# Binding a mixed helix and loop surface on a STAS/SEC14 protein

The site posed a problem of mixed chemistry: aromatic and aliphatic side chains lay among hydroxyls, amides and a positive charge. A binder had to cover the greasy groups without stranding their polar neighbors. The target was a STAS/SEC14 domain-containing protein from Xanthocytophaga, possibly a single domain of it.

Target sequence: MKILEEKFVNIDYDAASATLIQTWLGFISSENFRSAIDKTVDISREKNVRAIISDTSQLSIVRREDTEYAASVMPELIQNGLKKMAFVLSENAFAQMSVKNFSTQTREKVEENELVKHFTSMELATKWINSVS

Starting minibinder, 73 residues: QSIREKFKDSFRKEARELAETDDLEDAKEQAELMVSYMSAYGLADEEIEDEFQKAIDEGFTEESIERLIERVQ

Here is the predicted structure of the unmutated complex.
């Protein structure tokens, strides 16, 4: 089910797995990035979101302040039912460091070492999200 | 492979994204972020300038890239 379709992001929801899939595309302004984060929170209030797959394979670089904004909504996502968040990594080191900043900032706000994991493919991320535990 | 080498390997791809960014303020912000990340992870100013100059020489140049090289100094 398509939730959002923009030049900079696609957001899809799979009700069967209660999974939200974010596909990030290129360089994204702070306004657009934060709007997509706000939309993710809105969906978590309306639907069962137990997992997020964040596909950053085509992501460019994100401001540290914007990854901090994204990290700041993690407590609410967890309160609304989030159990797992998988990143599909880019080969682009700038994008990889942006994801690392988010992960570090999230760890500062929530003590959940098993919440966020990184993968090299959508297939691996999906398998982990769907695993029983 | 060290993080320094990963940034250098990735630079060309990110510079292409920069050259394709239509909005000049977005392009400036993107270039500033590239410099900030490279500097924070151990590239010297001269190394960063060399990477931008290589991109300019290979035709990935935008006017904003040249202005941003000046900011590193």
């Amino acid at each position: 089910m398509k939730i959002l379709e923009e030049k900079f992001v696609n957001i899809d929801y799979d009700a069967a797995s209660a999974t939200l899939i974010q596909t990030w595309l290129g360089f994204i302004s702070s306004e657009n990035f934060r709007s997509a984060i706000d939309k993710t929170v809105d969906i978590s209030r309306e639907k069962n979101v137990r997992a997020i797959i964040s596909d950053t394979s085509q992501l460019s670089i994100v401001r540290r302040e914007d990854t901090e904004y994204a990290a700041s909504v993690m407590p609410e996502l967890i309160q609304n039912g989030l159990k797992k968040m998988a990143f599909v990594l880019s080969e682009n080191a700038f994008a990889q460091m942006s994801v690392k900043n988010f992960s570090t900032q999230t760890r500062e706000k929530v003590e959940e070492n098993e919440l966020v994991k990184h993968f090299t493919s959508m297939e691996l991320a999906t398998k982990w999200i769907n695993s029983v535990s | 492979q060290s993080i320094r080498e990963k940034f250098k390997d990735s630079f060309r791809k990110e510079a292409r994204e920069l050259a394709e960014t239509d909005d000049l303020e977005d392009a400036k912000e993107q270039a500033e972020l590239m410099v900030s990340y490279m500097s924070a992870y151990g590239l010297a100013d001269e190394e960063i300038e060399d990477e931008f100059q290589k991109a300019i020489d290979e035709g990935f140049t935008e006017e904003s890239i040249e202005r941003l090289i000046e900011r590193v100094q």

All structures and outcomes here reflect a model's predictions, not laboratory measurements.

The binder's first two helices faced the target's helical Ala93, Phe94 and Met97 and its loop residues Phe27, Ser60, Ile61, Arg63 and Asn92. Each step mutated the baseline, the best design up to that point. Mutated positions always belong to the binder, and their contact partners to the target.

## The target's loops and Phe94

Step 1 changed aspartate 26 to tyrosine and glutamine 30 to tyrosine in helix 2. Both had rested on Phe27, and Gln30 also hydrogen-bonded to Ser60. The design ranked about level with the baseline and was set aside. The tyrosines kept those contacts and Tyr30 reached Ile61, but the extra aromatic surface brought no evident gain.

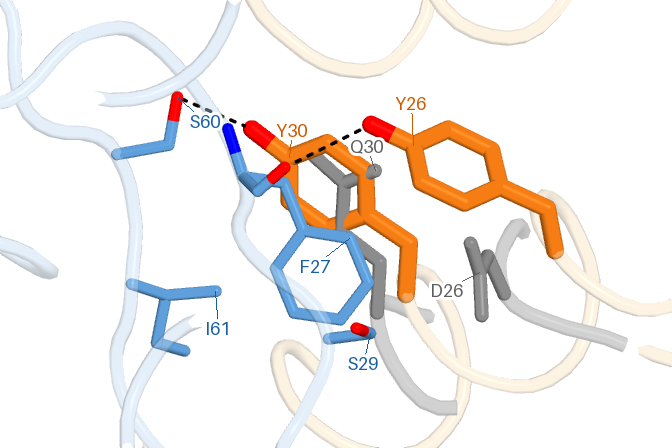
Aspartate 26 and glutamine 30 to tyrosine near target Phe27, Ser60 and Ile61, with old side chains gray, new ones orange and target residues blue. The close-ups each come from a single predicted structure, whose polar contacts are dashed; only those that persist from model to model count as bonds in the text.

Step 2 paired glutamate 14 to lysine with methionine 34 to leucine. Glu14, in helix 1, had hydrogen-bonded to Ser60, Asn92 and the Ile61 backbone, and both residues touched Phe94. Computed binding went down, and no reliable pose emerged. Lysine cannot accept hydrogen bonds as a carboxylate does, a plausible cause, though leucine may have contributed.

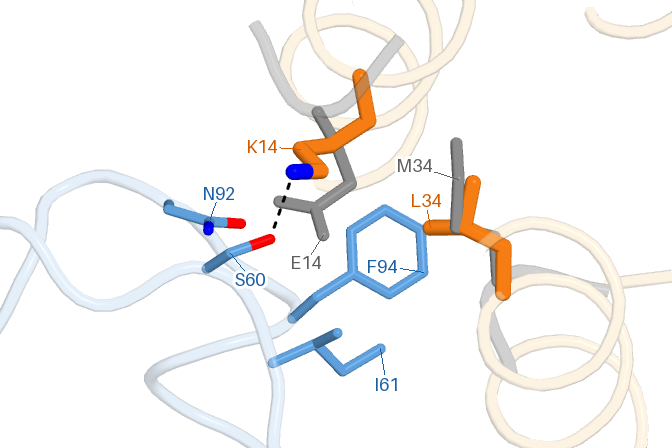
Glutamate 14 to lysine and methionine 34 to leucine, with target Ser60, Ile61, Asn92 and Phe94.

In step 3, serine 10 to isoleucine replaced a helix 1 residue that lay against Asn92, Ala93 and Phe94 and hydrogen-bonded to the Ala93 backbone. The variant scored far below the baseline and could not be placed confidently. A branched side chain without a hydroxyl probably fitted poorly so near the target's main chain.

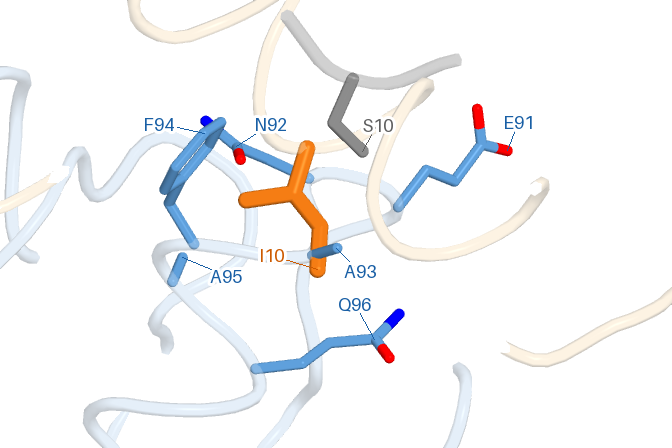
Serine 10 to isoleucine, laid onto the earlier pose beside target Asn92, Ala93 and Phe94.

Step 4 tried methionine 34 to phenylalanine, another residue on Phe94's helix 2 flank. The ranking barely moved, so methionine stayed. The ring touched both Phe94 and Ile61, while binder Asp26 left Phe27. There was apparently room for bulk, but little reward.

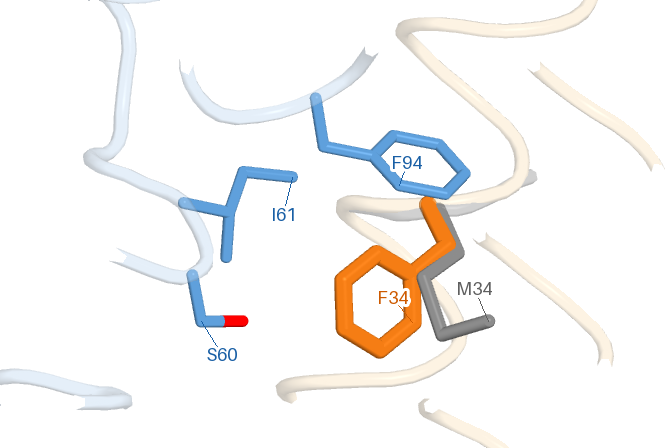
Methionine 34 to phenylalanine beside target Ser60, Ile61 and Phe94.

Step 5 combined leucine 33 to valine and tyrosine 37 to arginine. Leu33 had spanned Phe27, Ile61 and Arg63. Tyr37 had covered Ile61, Phe94 and Met97, with hydrogen bonds to Asn101 and the Val62 backbone. The pair was strongly disfavored by the calculation, leaving the pose uncertain. Shortening one hydrophobic residue and charging another likely spoiled the greasy center of the interface.

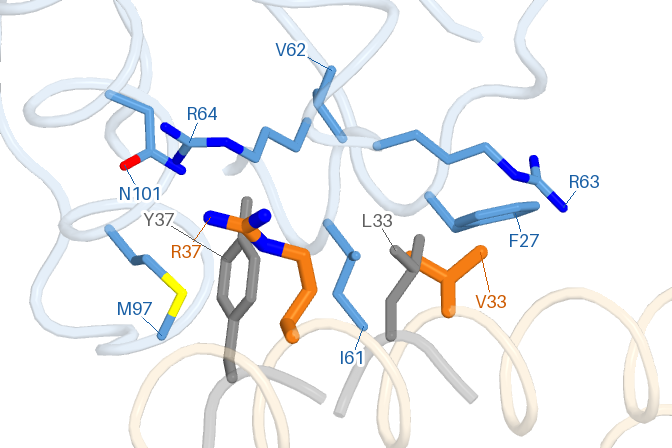
Leucine 33 to valine and tyrosine 37 to arginine, with target Phe27, Ile61, Arg63 and Met97.

## The Ala93 to Met97 patch and its neighbors

Step 6 changed phenylalanine 7 to leucine, where the helix 1 ring had packed against Ala93, Phe94 and Met97. This design was predicted to bind better and became the baseline. Leucine touched the same three residues, so the contacts alone did not explain the gain. The smaller side chain may have settled more easily.

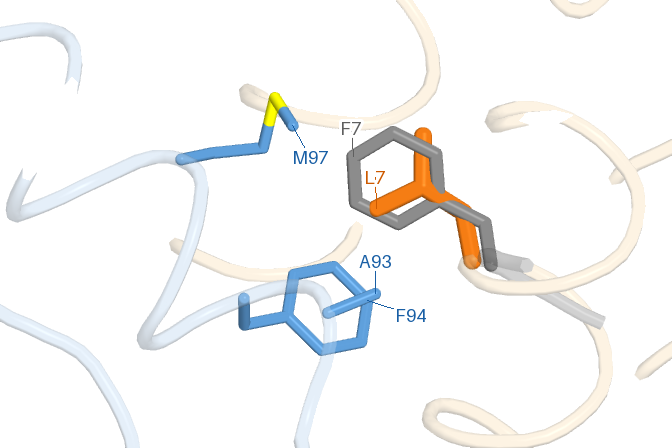
Phenylalanine 7 to leucine against target Ala93, Phe94 and Met97.

Step 7 made two mutations, isoleucine 3 to glutamate and methionine 38 to phenylalanine. Ile3 had no consistent partner, whereas Met38 sat on Phe94. Computed binding fell sharply, with no dependable pose. A rigid ring might have crowded Phe94, or the new charge might have disturbed the binder.

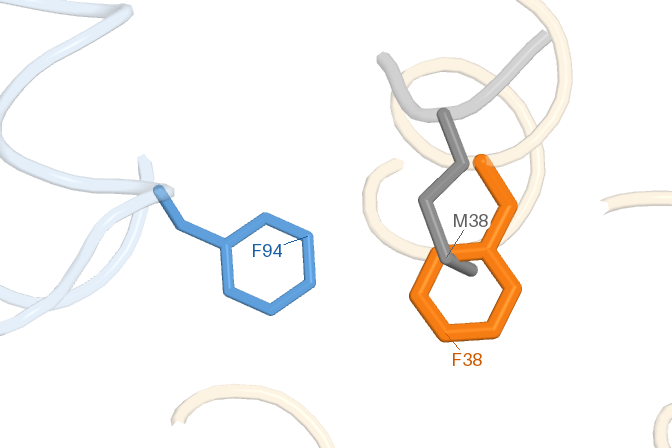
Methionine 38 to phenylalanine beside target Phe94.

Step 8 tested glutamine 30 to glutamate, at the residue touching Phe27 and hydrogen-bonding to Ser60. It scored level with the baseline and was not kept. Glutamate preserved both contacts, consistent with its similar shape and ability to accept a hydrogen bond.

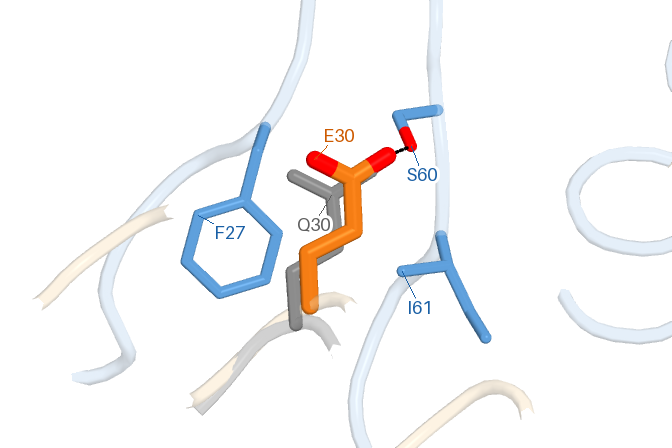
Glutamine 30 to glutamate near target Phe27, Ser60 and Ile61.

Step 9 joined glutamate 29 to aspartate with methionine 34 to tyrosine. Glu29 had lain on Phe27 and formed a salt bridge with Arg63, while Met34 contacted Phe94. The design ranked worse. Asp29 only grazed Phe27 and lost the bridge, probably through lack of reach. Tyr34 touched Ile61 and Phe94 and hydrogen-bonded to Ser60, but binder Gln30 lost its own bond there.

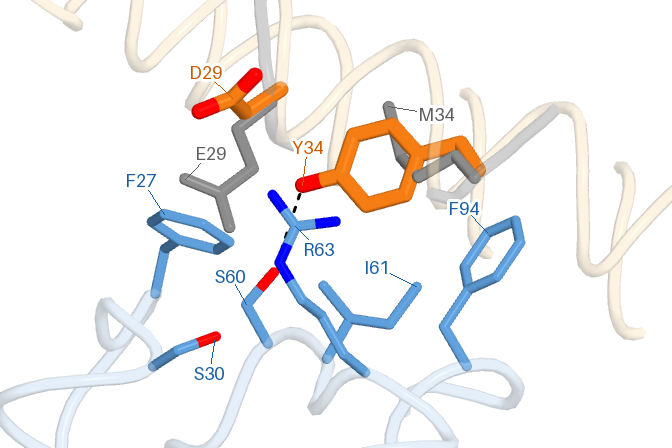
Glutamate 29 to aspartate and methionine 34 to tyrosine, with target Phe27, Ser60, Arg63 and Phe94.

Step 10 changed lysine 6 to phenylalanine and serine 10 to lysine. Lys6 had only brushed Ala93, whose backbone was hydrogen-bonded to Ser10. The result scored far below the baseline and lacked a trustworthy pose. Crowding at position 10 would fit the isoleucine result, although Phe6 could not be excluded.

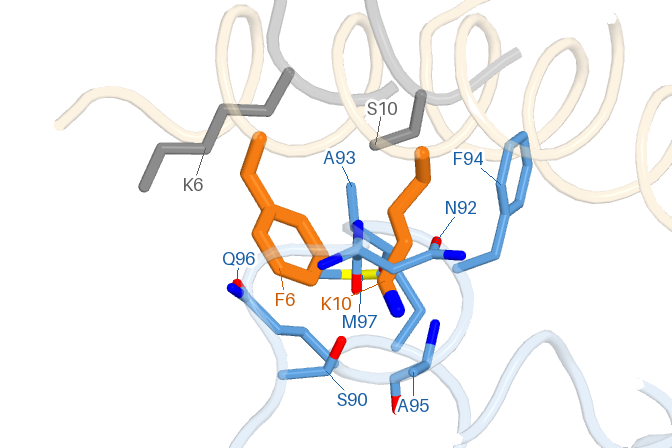
Lysine 6 to phenylalanine and serine 10 to lysine, laid onto the earlier pose by target Asn92, Ala93, Phe94 and Gln96.

In step 11, leucine 7 to methionine altered the contact with Ala93, Phe94 and Met97. Computed binding held roughly steady, and leucine remained. Methionine retained only Met97, so the position seemed to tolerate different hydrophobic packing.

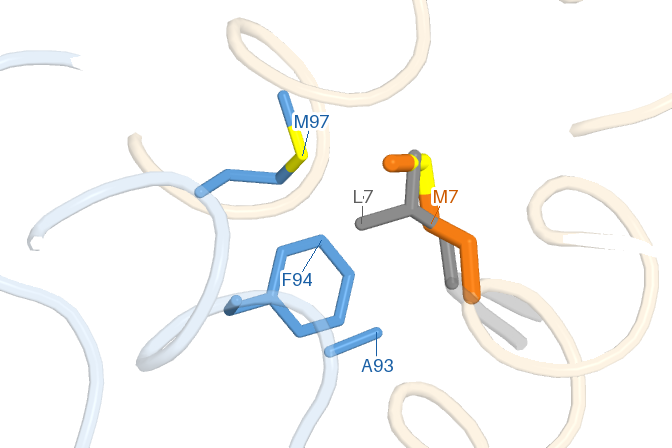
Leucine 7 to methionine with target Ala93, Phe94 and Met97.

Step 12 coupled methionine 38 to phenylalanine with phenylalanine 52 to tyrosine. Met38 had packed on Phe94, while Phe52, in helix 3, made no regular target contact. The variant ranked far worse and had no credible placement. Two large drops now shared Phe38, which cast suspicion on that ring without isolating it.

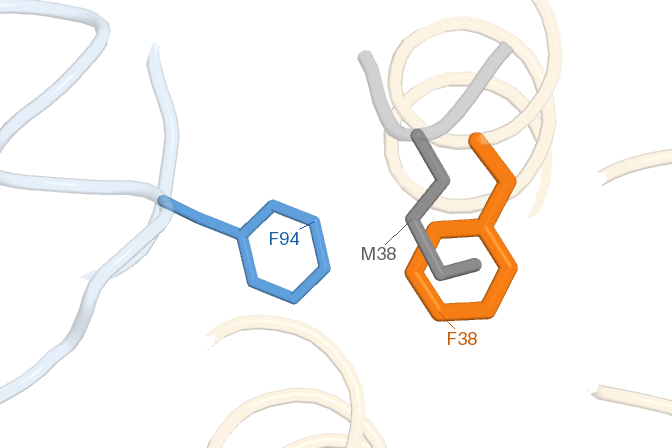
Methionine 38 to phenylalanine next to target Phe94.

Step 13 introduced lysine 6 to arginine and tyrosine 37 to methionine. Lys6 had scarcely met Ala93. Tyr37 had covered Ile61, Phe94 and Met97 and hydrogen-bonded to Ser98, Asn101 and the Val62 backbone. The calculation favored the pair, which formed the new baseline. Arg6 hydrogen-bonded to Gln96, and Met37 kept the three hydrophobic contacts without tyrosine's polar ones. Binder Met34 gained Ile61, while Gln30 lost its bond to Ser60. Either the new hydrogen bond or more flexible packing could have helped.

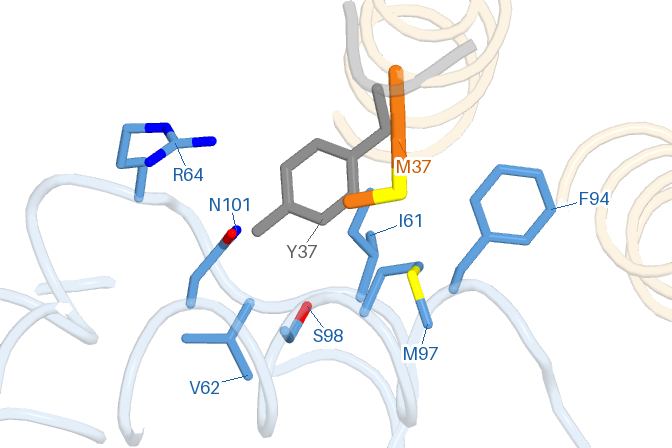
Tyrosine 37 to methionine among target Ile61, Phe94, Met97 and Asn101.

## Around Phe27, Ser60 and Arg63

Step 14 changed isoleucine 3 to phenylalanine and glutamate 29 to tyrosine. Ile3 by now touched Met97, and Glu29 lay on Phe27 while pairing with Arg63. Computed binding dropped steeply. Phe3 added Ala93, and Tyr29 kept both partners but offered Arg63 only a neutral hydrogen bond. Losing the charge pair may have mattered, as may the packing lost by binder Leu33, Met34 and Tyr41.

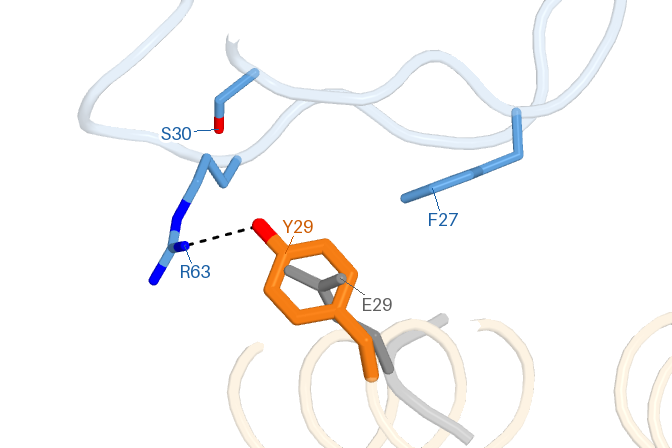
Glutamate 29 to tyrosine near target Phe27 and Arg63.

Step 15 combined leucine 33 to glutamate with tyrosine 41 to asparagine. Leu33 had contacted Phe27, Ile61 and Arg63, and Tyr41 had contacted Met97. The design was predicted to bind far worse. Glu33 lost Phe27 and approached the target's Glu65, while Asn41 hardly reached Met97. Charge repulsion and reduced hydrophobic cover were both plausible causes.

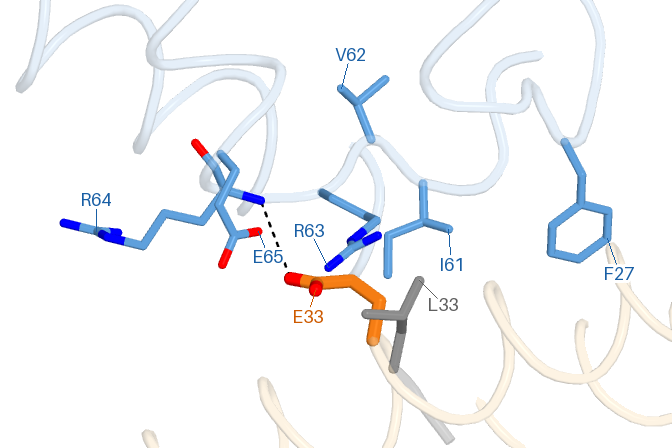
Leucine 33 to glutamate with target Phe27, Ile61, Arg63 and Glu65.

Step 16 paired glutamate 29 to aspartate with glutamine 30 to phenylalanine. Both had touched Phe27, and Glu29 bridged to Arg63. The variant scored far below the baseline. Phe30 spread across Phe27, Ile28 and Ile61, but Asp29 only skimmed Arg63, and packing elsewhere thinned. Since tyrosine had been tolerated at position 30, the missing salt bridge was the likelier cause.

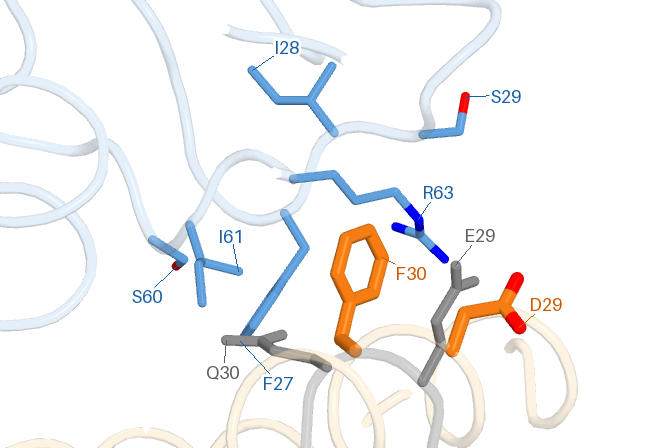
Glutamate 29 to aspartate and glutamine 30 to phenylalanine, with target Phe27, Ile28, Ile61 and Arg63.

Step 17 tried serine 10 to tryptophan and glutamine 30 to asparagine. Ser10 had nestled against Asn92, Ala93 and Phe94, bonded to the Ala93 backbone, and Gln30 had rested on Phe27. The pair was heavily disfavored, and its pose was unresolved. Tryptophan was probably too large, in keeping with the other replacements of this serine.

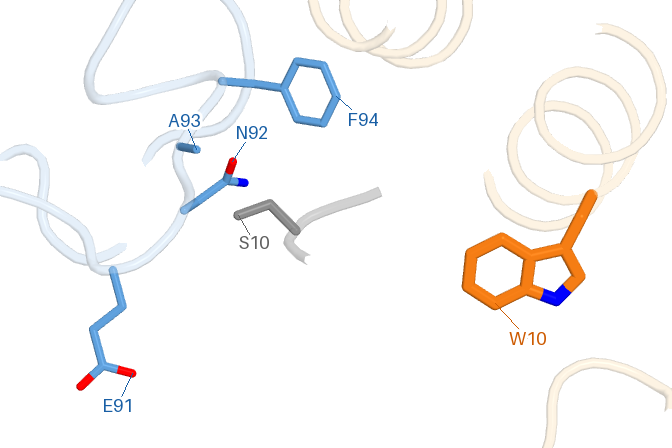
Serine 10 to tryptophan, laid onto the earlier pose against target Asn92, Ala93 and Phe94.

Step 18 brought together glutamate 20 to glycine and glutamine 30 to glutamate. Glu20, in a loop, had no lasting target contact, and Gln30 touched Phe27. Computed binding went up, and both mutations entered the baseline. Glu30 kept Phe27 and restored the hydrogen bond to Ser60, while binder Glu14 lost its bond there and packed on Asn92. Gly20 made no steady contact but may have eased the loop. Glu30 alone had been neutral on an earlier baseline, so the credit remained unassigned.

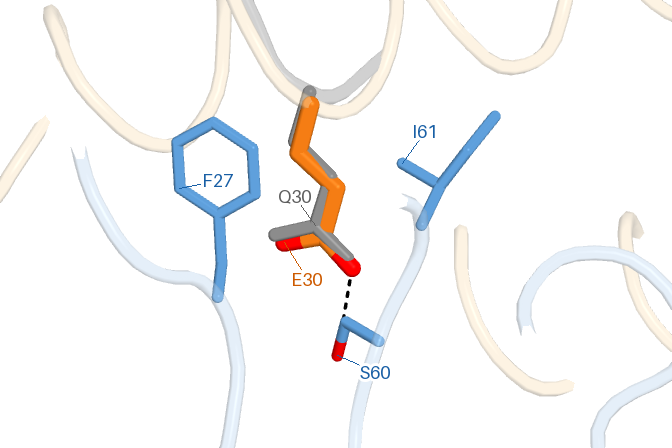
Glutamine 30 to glutamate beside target Phe27, Ser60 and Ile61.

## The binder's third helix

Step 19 changed isoleucine 48 to leucine, at a position with no steady target partner. The ranking was essentially unchanged, and isoleucine stayed. Leucine likewise made no stable contact, unsurprising for a conservative swap away from the site.

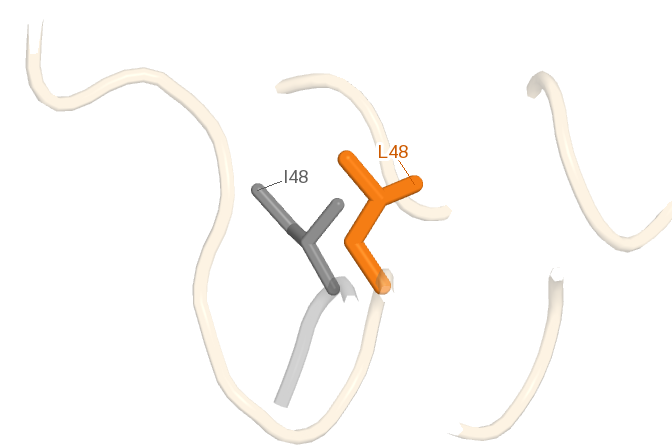
Isoleucine 48 to leucine, with no target residue close enough to draw.

## What the site asked of a binder

The best design came from step 18 and carried Arg6, Leu7, Gly20, Glu30 and Met37. It ranked far better than the start, with a confidently predicted interface.

Final sequence: QSIRERLKDSFRKEARELAGTDDLEDAKEEAELMVSMMSAYGLADEEIEDEFQKAIDEGFTEESIERLIERVQ

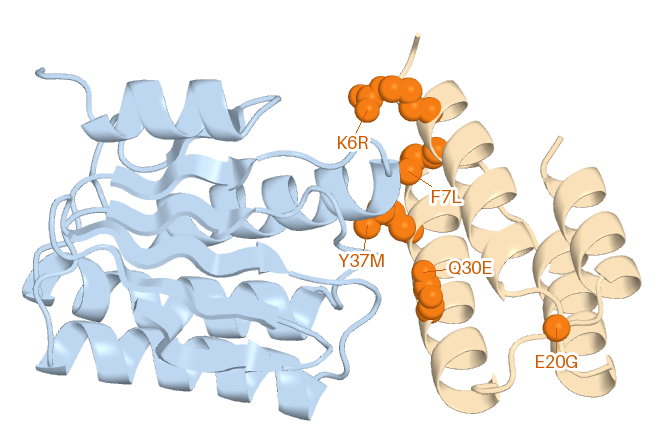
The final complex, with the target pale blue, the binder pale orange and side chains that differ from the start as orange spheres.

The predictions favored medium-sized hydrophobic residues at the center: binder Leu7, Leu33, Met34, Met37 and Met38 over the target's Phe27, Ile61, Ala93, Phe94 and Met97. Around them, they favored a small serine at position 10 against the Ala93 backbone, and long polar side chains: Glu14 toward Asn92, Glu29 toward Arg63, Glu30 toward Ser60 and Arg6 toward Gln96.

The clearest thing to avoid was a bulkier replacement for Ser10. Paired mutations also argued, less directly, against lysine at 14, breaking the salt bridge at 29, charges at 33 or 37, and phenylalanine at 38. Added aromatic rings sometimes made more contacts, but never gave a design that was predicted to bind better.